The starting design was a nanobody, a single antibody domain, modelled against a response regulator from Desulfobulbaceae. It sat across a surface of helices and strands near the target's C-terminal end, using its three variable loops (CDR1, CDR2 and CDR3) and some framework. All structures and binding outcomes here were computed, and none was tested by experiment.

Target sequence: MLKILVVDDDAANCLLLRAHLENYGKSEIADNGEEALEAVKHSLDIGEPYDLICLDIMMPMMDGNETLRNIRDMEEDAKNSGISQSPSKIIMTTALGDIKTVFESYDNLCDAYLQKPIKKAALLKALVELKLIHNANKPQTK

Starting binder: QVQLVETGGGLVQPGGSLRLSCTASGFTLYDYNNTWYRQAPGKQRELVAVIFKFDLGTNYTDSVRGRFTISRDNTKNMVYLQMNSLKPEDTAVYYCNVKSLGSWGQGTQVTVSS

Predicted structure:
Amino acid sequence: MLKILVVDDDAANCLLLRAHLENYGKSEIADNGEEALEAVKHSLDIGEPYDLICLDIMMPMMDGNETLRNIRDMEEDAKNSGISQSPSKIIMTTALGDIKTVFESYDNLCDAYLQKPIKKAALLKALVELKLIHNANKPQTK
Amino acid sequence: QVQLVETGGGLVQPGGSLRLSCTASGFTLYDYNNTWYRQAPGKQRELVAVIFKFDLGTNYTDSVRGRFTISRDNTKNMVYLQMNSLKPEDTAVYYCNVKSLGSWGQGTQVTVSS
């Protein structure tokens, strides 16, 4: 069971992602970047880091790119403090129209991009490709 | 060695279509975000379309949405840009790019004029 954080200021997107992920882990919700940073800091402090963070790019006040950078900084600080942890897998979710700014600036800090509205099949494919879940739709060799 | 080579540019009338191709060697396109950029005379290079790694989706700049389609053939290690309903403002050199590798093609000229 994955520990999941969903970060989006649109409640409909949060509910959609939680529904898509319900069979794979617990989805906690942050509706802005500041709440996301508080959640990540807490998870690192108690030694229970998120496995997956779904992070909306376009949020008021602190956008997803600033949030992403701050999350990676916190993870580096935790590692330097002797906490041996793998970085969270971060999927950025993007709306139409803002692809240039986000994609060009922060391509190397996140693990994948998904286009809104997030389709369940695309999300689960991303989880398989990032090795967060097994490909449960393929039969095992007999 | 990492290389990207664009082909398929040319001269076309307004309303026409072209298909650009980009062949990659030295790496697998599926594992990277692949982009098309264009640069018109006297303008800065602008992003046109992206196909996300793992075939997770596509996105477009607003001026081409509904007219252009990016796609990838993973068996041939090629990315395409199908350009329909071409307009004179689409005239540019088109480049294939994989930003995380710092890899650019040489570009292919597209000219849309009467």

Numbering runs sequentially along each chain, not by an antibody scheme. The binder's CDR2 spanned the target from Ile99, across the strand containing Tyr113, to the helix bearing Lys125 and Glu129. CDR1 reached target Phe103, Asp107 and Glu129, while the framework and CDR3 met target Glu104. Each mutant was compared with the baseline, the best design up to that point.

## Mutant 1: Lys53Ala

Consider Lys53Ala, in CDR2. The binder's lysine hydrogen-bonded to the backbone of target Asp111 and lay against Ala112. The substitution was predicted to hurt binding severely, and no reliable pose emerged. Alanine has neither the reach nor the amino group for that bond, so an anchor was probably lost.

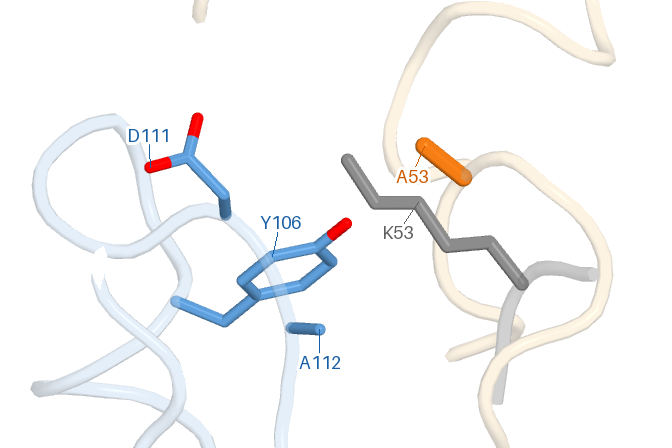
Lys53Ala near target Tyr106, Asp111 and Ala112, with the old side chain gray, the new one orange and target residues blue. Here and below, any dashes link polar atoms that lie close in one sampled model; the discussion ignores those that don't recur across predictions.

## Mutant 2: Phe52Ile

The binder's Phe52, in CDR2, rested against target Tyr113. The predicted binding verdict on Phe52Ile: much worse, with no convincing placement on the target. Isoleucine is hydrophobic too, but it branches next to the backbone, and that shape may have fitted poorly here.

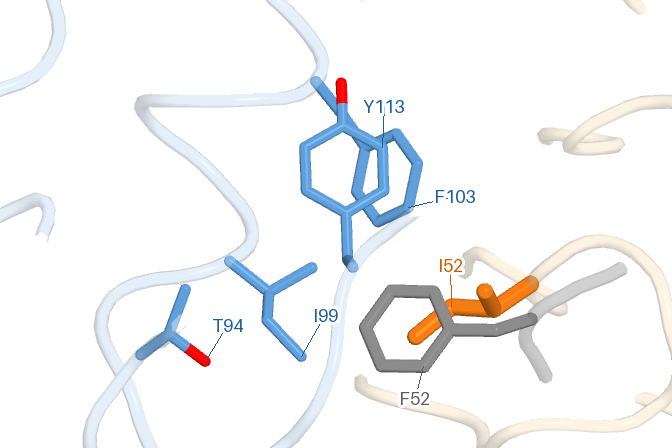
Phe52Ile with target Thr94, Ile99, Phe103 and Tyr113.

## Mutant 3: Asp55Leu

Asp55Leu replaced a CDR2 residue that only grazed target Lys125. Predicted affinity stood far below the baseline's, and the binder found no dependable pose. So slight a contact does not explain this. Aspartate may have supported the loop's turn or offered a useful negative charge near the target's lysine.

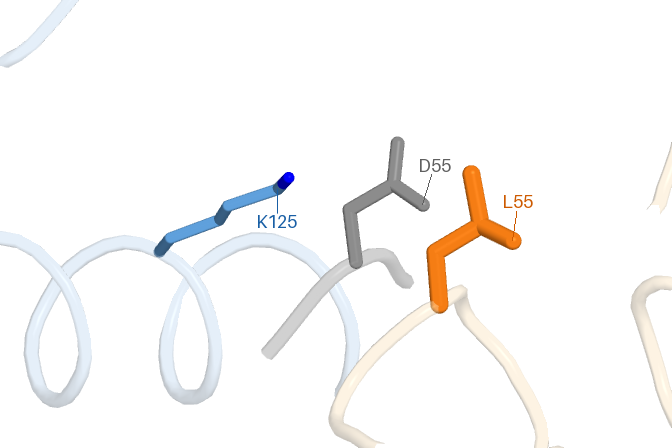
Asp55Leu beside target Lys125.

## Mutant 4: Asn33Ser

Take Asn33Ser, in CDR1, where the asparagine leaned on target Phe103 and hydrogen-bonded to Asp107. Predicted binding hardly changed, and the baseline was kept. Serine retained the Phe103 contact but not the hydrogen bond, suggesting that this particular bond was dispensable.

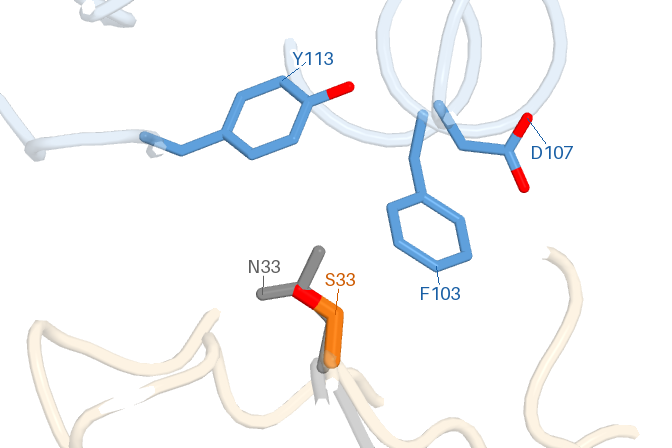
Asn33Ser with target Phe103, Asp107 and Tyr113.

## Mutant 5: Ser100Arg

In CDR3, the binder's Ser100 brushed target Asp107 and Asn108. For Ser100Arg, the computed verdict was steady binding, and the substitution was not adopted. Arginine hydrogen-bonded to the backbone of target Asp107 and to Asn108, against which it also packed. Such bonds may gain little when they displace water and immobilize a long, flexible side chain.

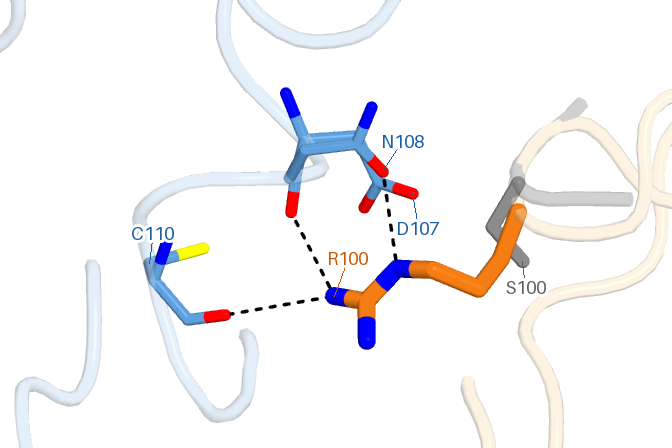
Ser100Arg with target Asp107, Asn108 and Cys110.

## Mutant 6: Ser100His

Ser100His put a ring in place of the same serine, with its light touch on target Asp107 and Asn108. Expected affinity stood about level with the baseline, which remained in place. Histidine lay against target Asn108, and binder Asn33 gained contact with Tyr113. However, binder Asn59 lost its hydrogen bond to target Gln115, and binder Lys99 its packing on Glu104. Gains and losses apparently cancelled.

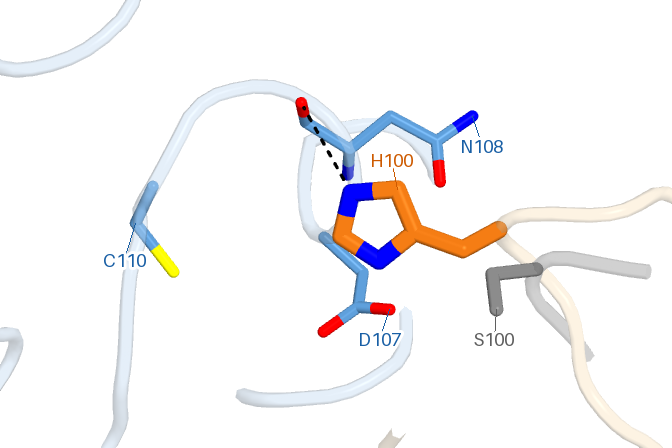
Ser100His with target Asp107, Asn108 and Cys110.

## Mutant 7: Tyr30Asp

Now consider Tyr30Asp, in CDR1. The tyrosine both hydrogen-bonded to target Glu129 and packed against it. The substitution was predicted to hurt binding greatly, leaving no trustworthy pose. Aspartate removed the ring and the hydroxyl donor while bringing a negative charge toward the target's glutamate, and any of these changes could have contributed.

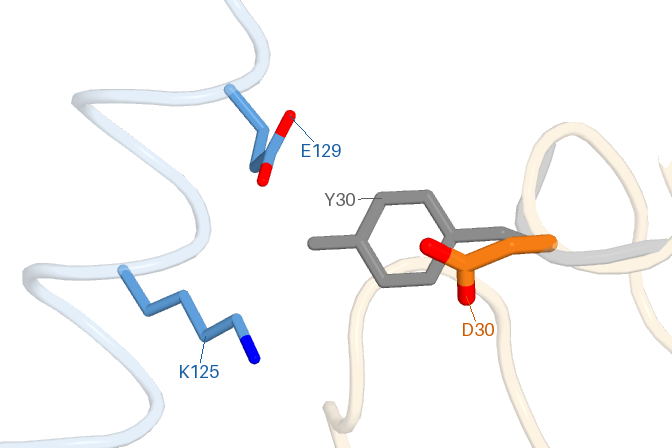
Tyr30Asp, with the mutant laid onto the baseline pose, near target Lys125 and Glu129.

## Mutant 8: Asn33Ala

Asn33Ala removed the CDR1 amide that met target Phe103 and Asp107. The modelled binding verdict: worsened. Alanine made no consistent contact, and binder Asn59 lost its bond to target Gln115, although binder Leu47 and Lys53 gained packing on target Lys100 and Asp111, respectively. Since serine had been tolerated, position 33 seemed to need a small polar group more than asparagine itself.

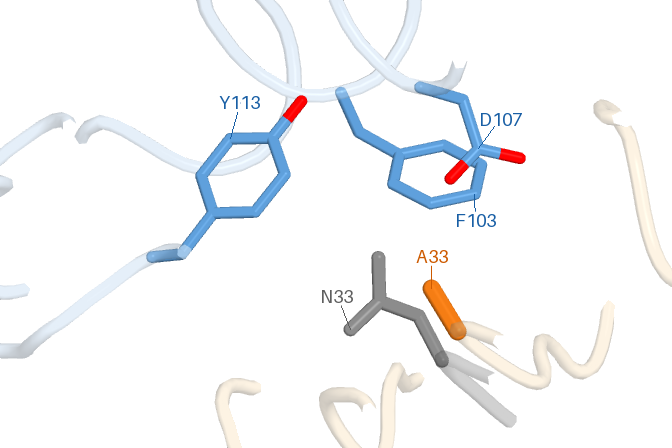
Asn33Ala with target Phe103, Asp107 and Tyr113.

## Mutant 9: Lys99Pro

The binder's Lys99, in CDR3, lay along target Glu104 and hydrogen-bonded to its backbone. After Lys99Pro, predicted affinity stood above the baseline's, and this mutant became the new baseline. Proline gave up Glu104 and packed against target Phe103. Its compact, nonpolar ring probably suited that aromatic surface, and it may also have stiffened the loop.

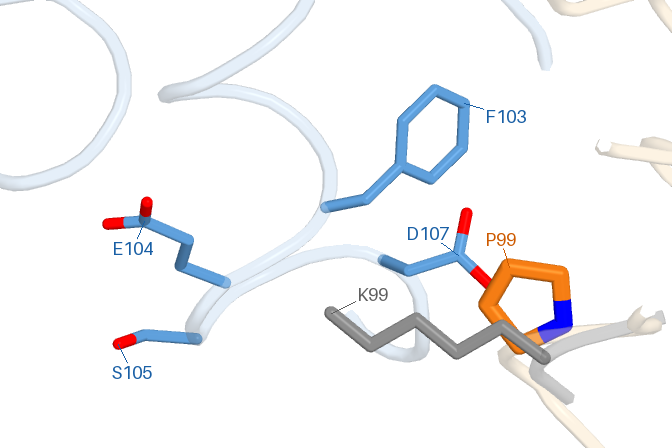
Lys99Pro with target Phe103, Glu104, Ser105 and Asp107.

## Mutant 10: Asn33Asp

Turn to Asn33Asp. In the Pro99 baseline, the binder's asparagine touched target Phe103 and Tyr113 and hydrogen-bonded to Asp107. The substitution was predicted to help binding and was carried forward alongside Pro99.

Aspartate traded those contacts for a hydrogen bond to target Tyr106, plausibly because a carboxylate is a good acceptor for a tyrosine hydroxyl. CDR2 also adjusted. Binder Phe52 and the Thr58 backbone engaged target Gln115, and binder Phe54 reached Leu130, though binder Lys53 left Ala112. The benefit may therefore have been spread across the interface.

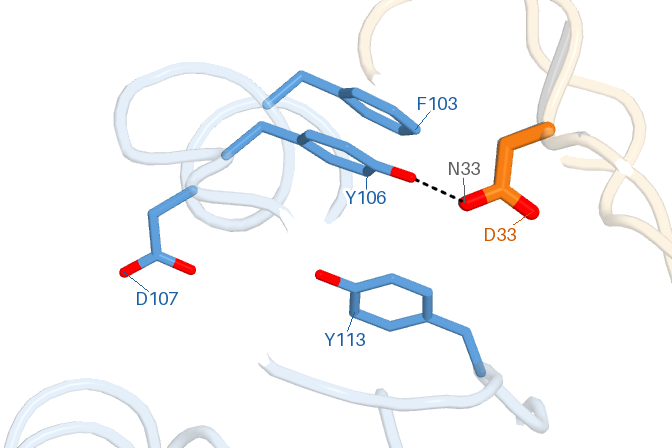
Asn33Asp with target Phe103, Tyr106, Asp107 and Tyr113.

## Mutant 11: Leu56Gly

The binder's Leu56, in CDR2, nestled against target Leu114, Lys125 and Ala126. The predicted verdict on Leu56Gly was far worse binding. Glycine held no lasting contact, and the pose shifted. Binder Phe54 moved onto target Leu114, binder Phe52 exchanged Phe103 for Thr94, and binder Lys53 formed a salt bridge with Glu129 as Tyr30 let go of it. Leucine had probably fixed the binder's position by filling a hydrophobic patch between strand and helix.

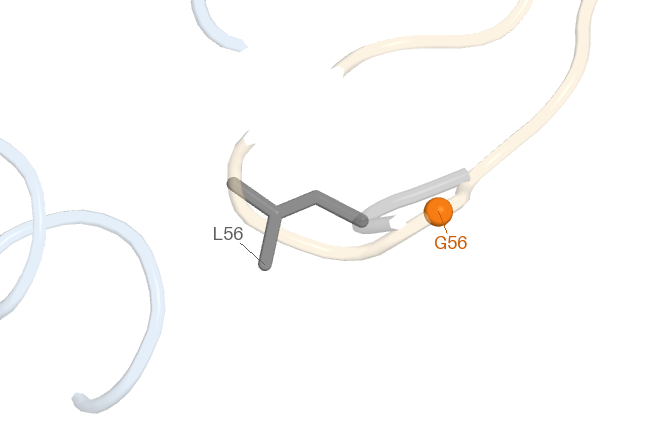
Leu56Gly, with the old binder laid onto the new pose and no target residue close enough to be drawn.

## Mutant 12: Val50Tyr

Val50Tyr enlarged a CDR2 side chain that touched target Ile99 and Phe103. Computed affinity stayed roughly level with the baseline, and valine was retained. Tyrosine kept both partners, but its neighbors rearranged. Binder Asp33 gained target Phe103, binder Phe52 left Phe103 for Thr94 and Val102, and binder Asn59 lost Gln115. The extra bulk seemed to redistribute packing without improving it.

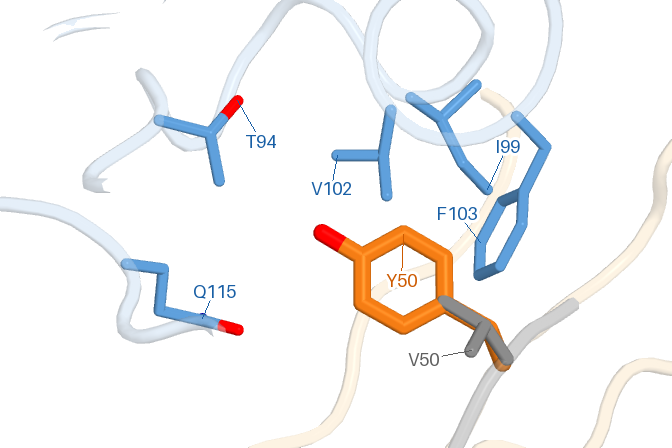
Val50Tyr with target Thr94, Ile99, Val102, Phe103 and Gln115.

## Mutant 13: Lys53Ala

Consider Lys53Ala again, now alongside Asp33 and Pro99. The lysine still hydrogen-bonded to the backbone of target Asp111. Its removal was predicted to hurt binding, plainly but less drastically than before. Alanine had no stable partner. Binder Phe52 and Thr58 lost target Gln115 and binder Phe54 lost Leu130, while binder Asn59 gained a bond to the Ala95 backbone. The lysine likely helped seat all of CDR2, and the improved baseline may have cushioned its loss.

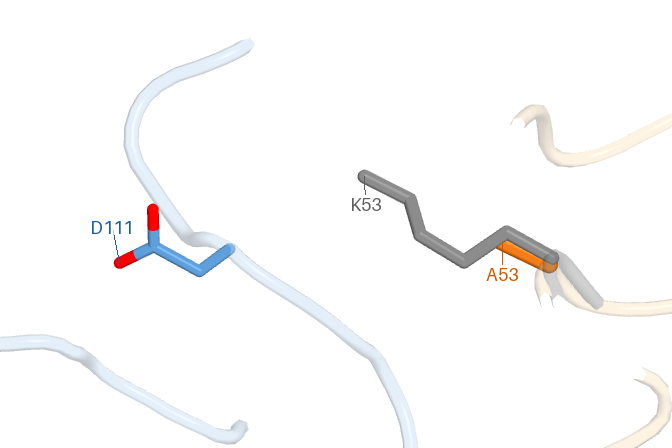
Lys53Ala near target Asp111.

## Mutant 14: Phe52Leu

By this stage, binder Phe52 packed against target Phe103, Tyr113 and Gln115. The expected binding verdict on Phe52Leu: steady, so phenylalanine stayed. Leucine kept the same partners. Binder Asp33, Leu56 and Ser100 picked up target Phe103, Ala122 and Asn108, respectively, while binder Asn59 lost packing on Leu96. An aromatic ring thus seemed optional. Leucine, like phenylalanine, branches farther out than isoleucine, which could explain the contrast, although isoleucine was tried on a different baseline.

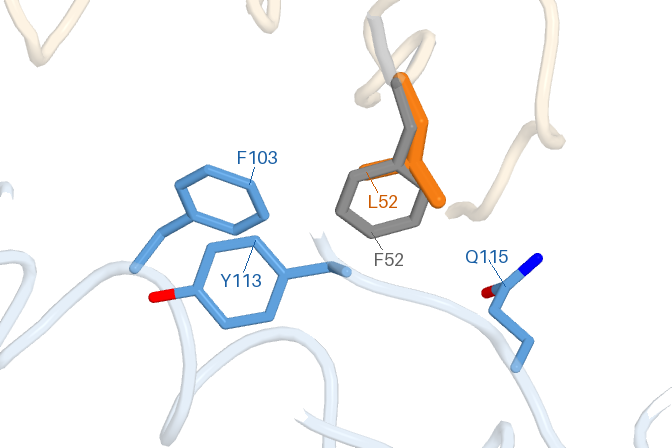
Phe52Leu with target Phe103, Tyr113 and Gln115.

## Mutant 15: Asn59Phe

The binder's Asn59, in CDR2, hydrogen-bonded to target Gln115 and the Leu96 backbone, and packed against both residues and Ile99. After Asn59Phe, predicted affinity stood about even with the baseline, which was kept. Phenylalanine lost the hydrogen bonds but covered target Leu96, Ile99 and Lys100. Binder Leu47 and Val50 left target Ile99, Leu47 reached Lys100, and binder Asp33 and Tyr37 engaged Phe103. Nonpolar packing apparently made up for the missing polar bonds.

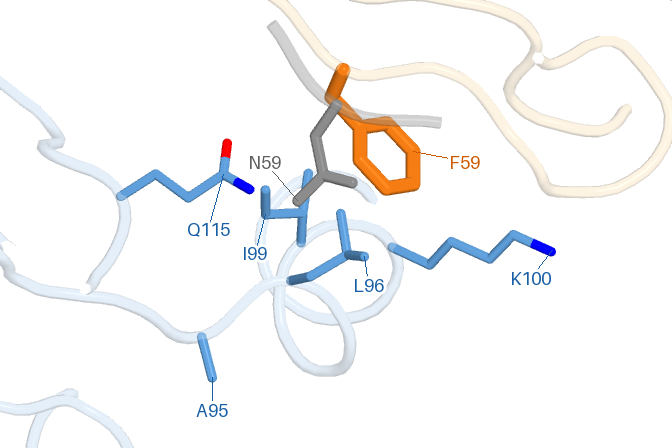
Asn59Phe with target Ala95, Leu96, Ile99, Lys100 and Gln115.

## Mutant 16: Pro99Gly

Take Pro99Gly, in CDR3, where the proline rested on target Phe103 and Tyr106. The substitution was predicted to weaken binding. Glycine only skimmed Tyr106. Binder Phe52 and Phe54 lost target Gln115 and Leu130, respectively, while binder Asn59 bonded to the Ala95 backbone. With lysine and glycine both trailing proline, this site seemed to reward compact packing, rigidity or both.

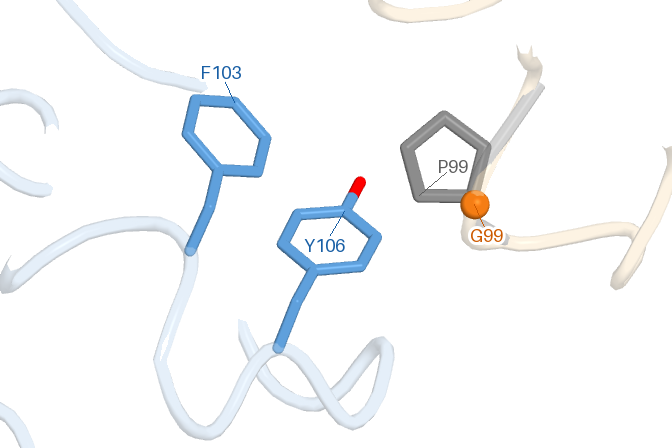
Pro99Gly with target Phe103 and Tyr106.

## Mutant 17: Phe54Ser

The binder's Phe54, in CDR2, laid its ring on target Glu129 and Leu130 and hydrogen-bonded through its backbone to Lys125. The computed verdict on Phe54Ser was much poorer binding, with no credible pose. Serine could in principle have kept the backbone bond, so the loss of the large hydrophobic ring was the likelier cause.

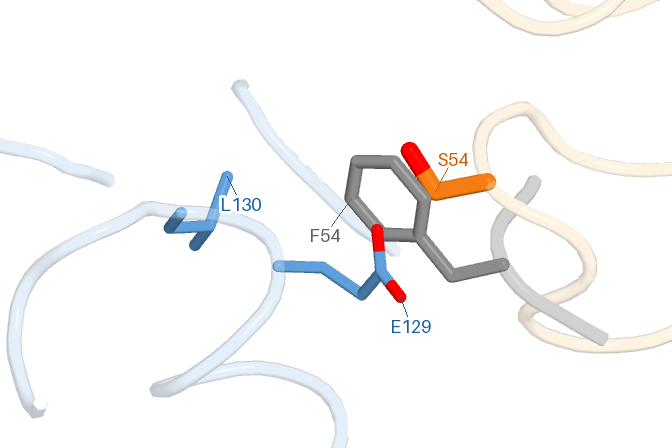
Phe54Ser with target Glu129 and Leu130.

## The resulting design

The best design was Asn33Asp + Lys99Pro. It was predicted to bind far better than the starting nanobody, and its interface was modelled with confidence.

Final binder: QVQLVETGGGLVQPGGSLRLSCTASGFTLYDYDNTWYRQAPGKQRELVAVIFKFDLGTNYTDSVRGRFTISRDNTKNMVYLQMNSLKPEDTAVYYCNVPSLGSWGQGTQVTVSS

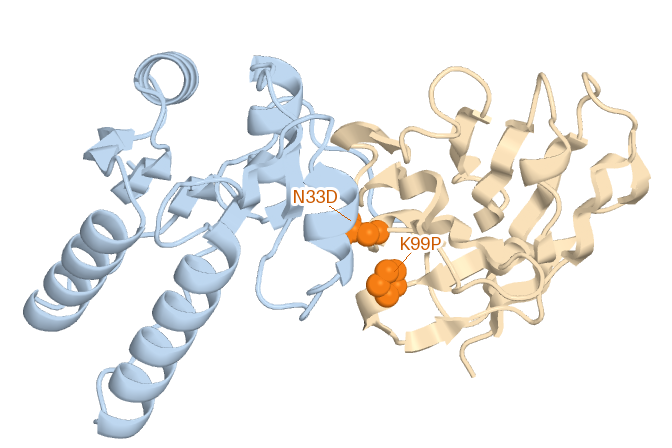
The whole final complex, with the target pale blue, the binder pale orange and the side chains that differ from the start as orange spheres.

## What this target wanted

The predictions favored a firm hold on the target's Lys125–Leu130 helix and the neighboring strand. That meant an aromatic hydrogen-bond donor at binder position 30, large hydrophobic side chains at 54 and 56, and a lysine at 53 to reach the backbone of target Asp111. Binder Asp55 was also worth keeping, despite its faint contact.

Around target Phe103 and Tyr106, the predictions favored a small polar acceptor at binder position 33, with aspartate doing best, and a compact, rigid proline at 99. Position 52 accepted phenylalanine or leucine against target Tyr113. Binder positions 50, 59 and 100 tolerated larger residues but gained nothing clear from them.

The predictions argued against shrinking the anchors at binder positions 53, 54 and 56, placing aspartate at 30 opposite target Glu129, or using isoleucine at 52 or leucine at 55. Alanine at 33 and glycine at 99, which offered the target little to hold, were likewise disfavored.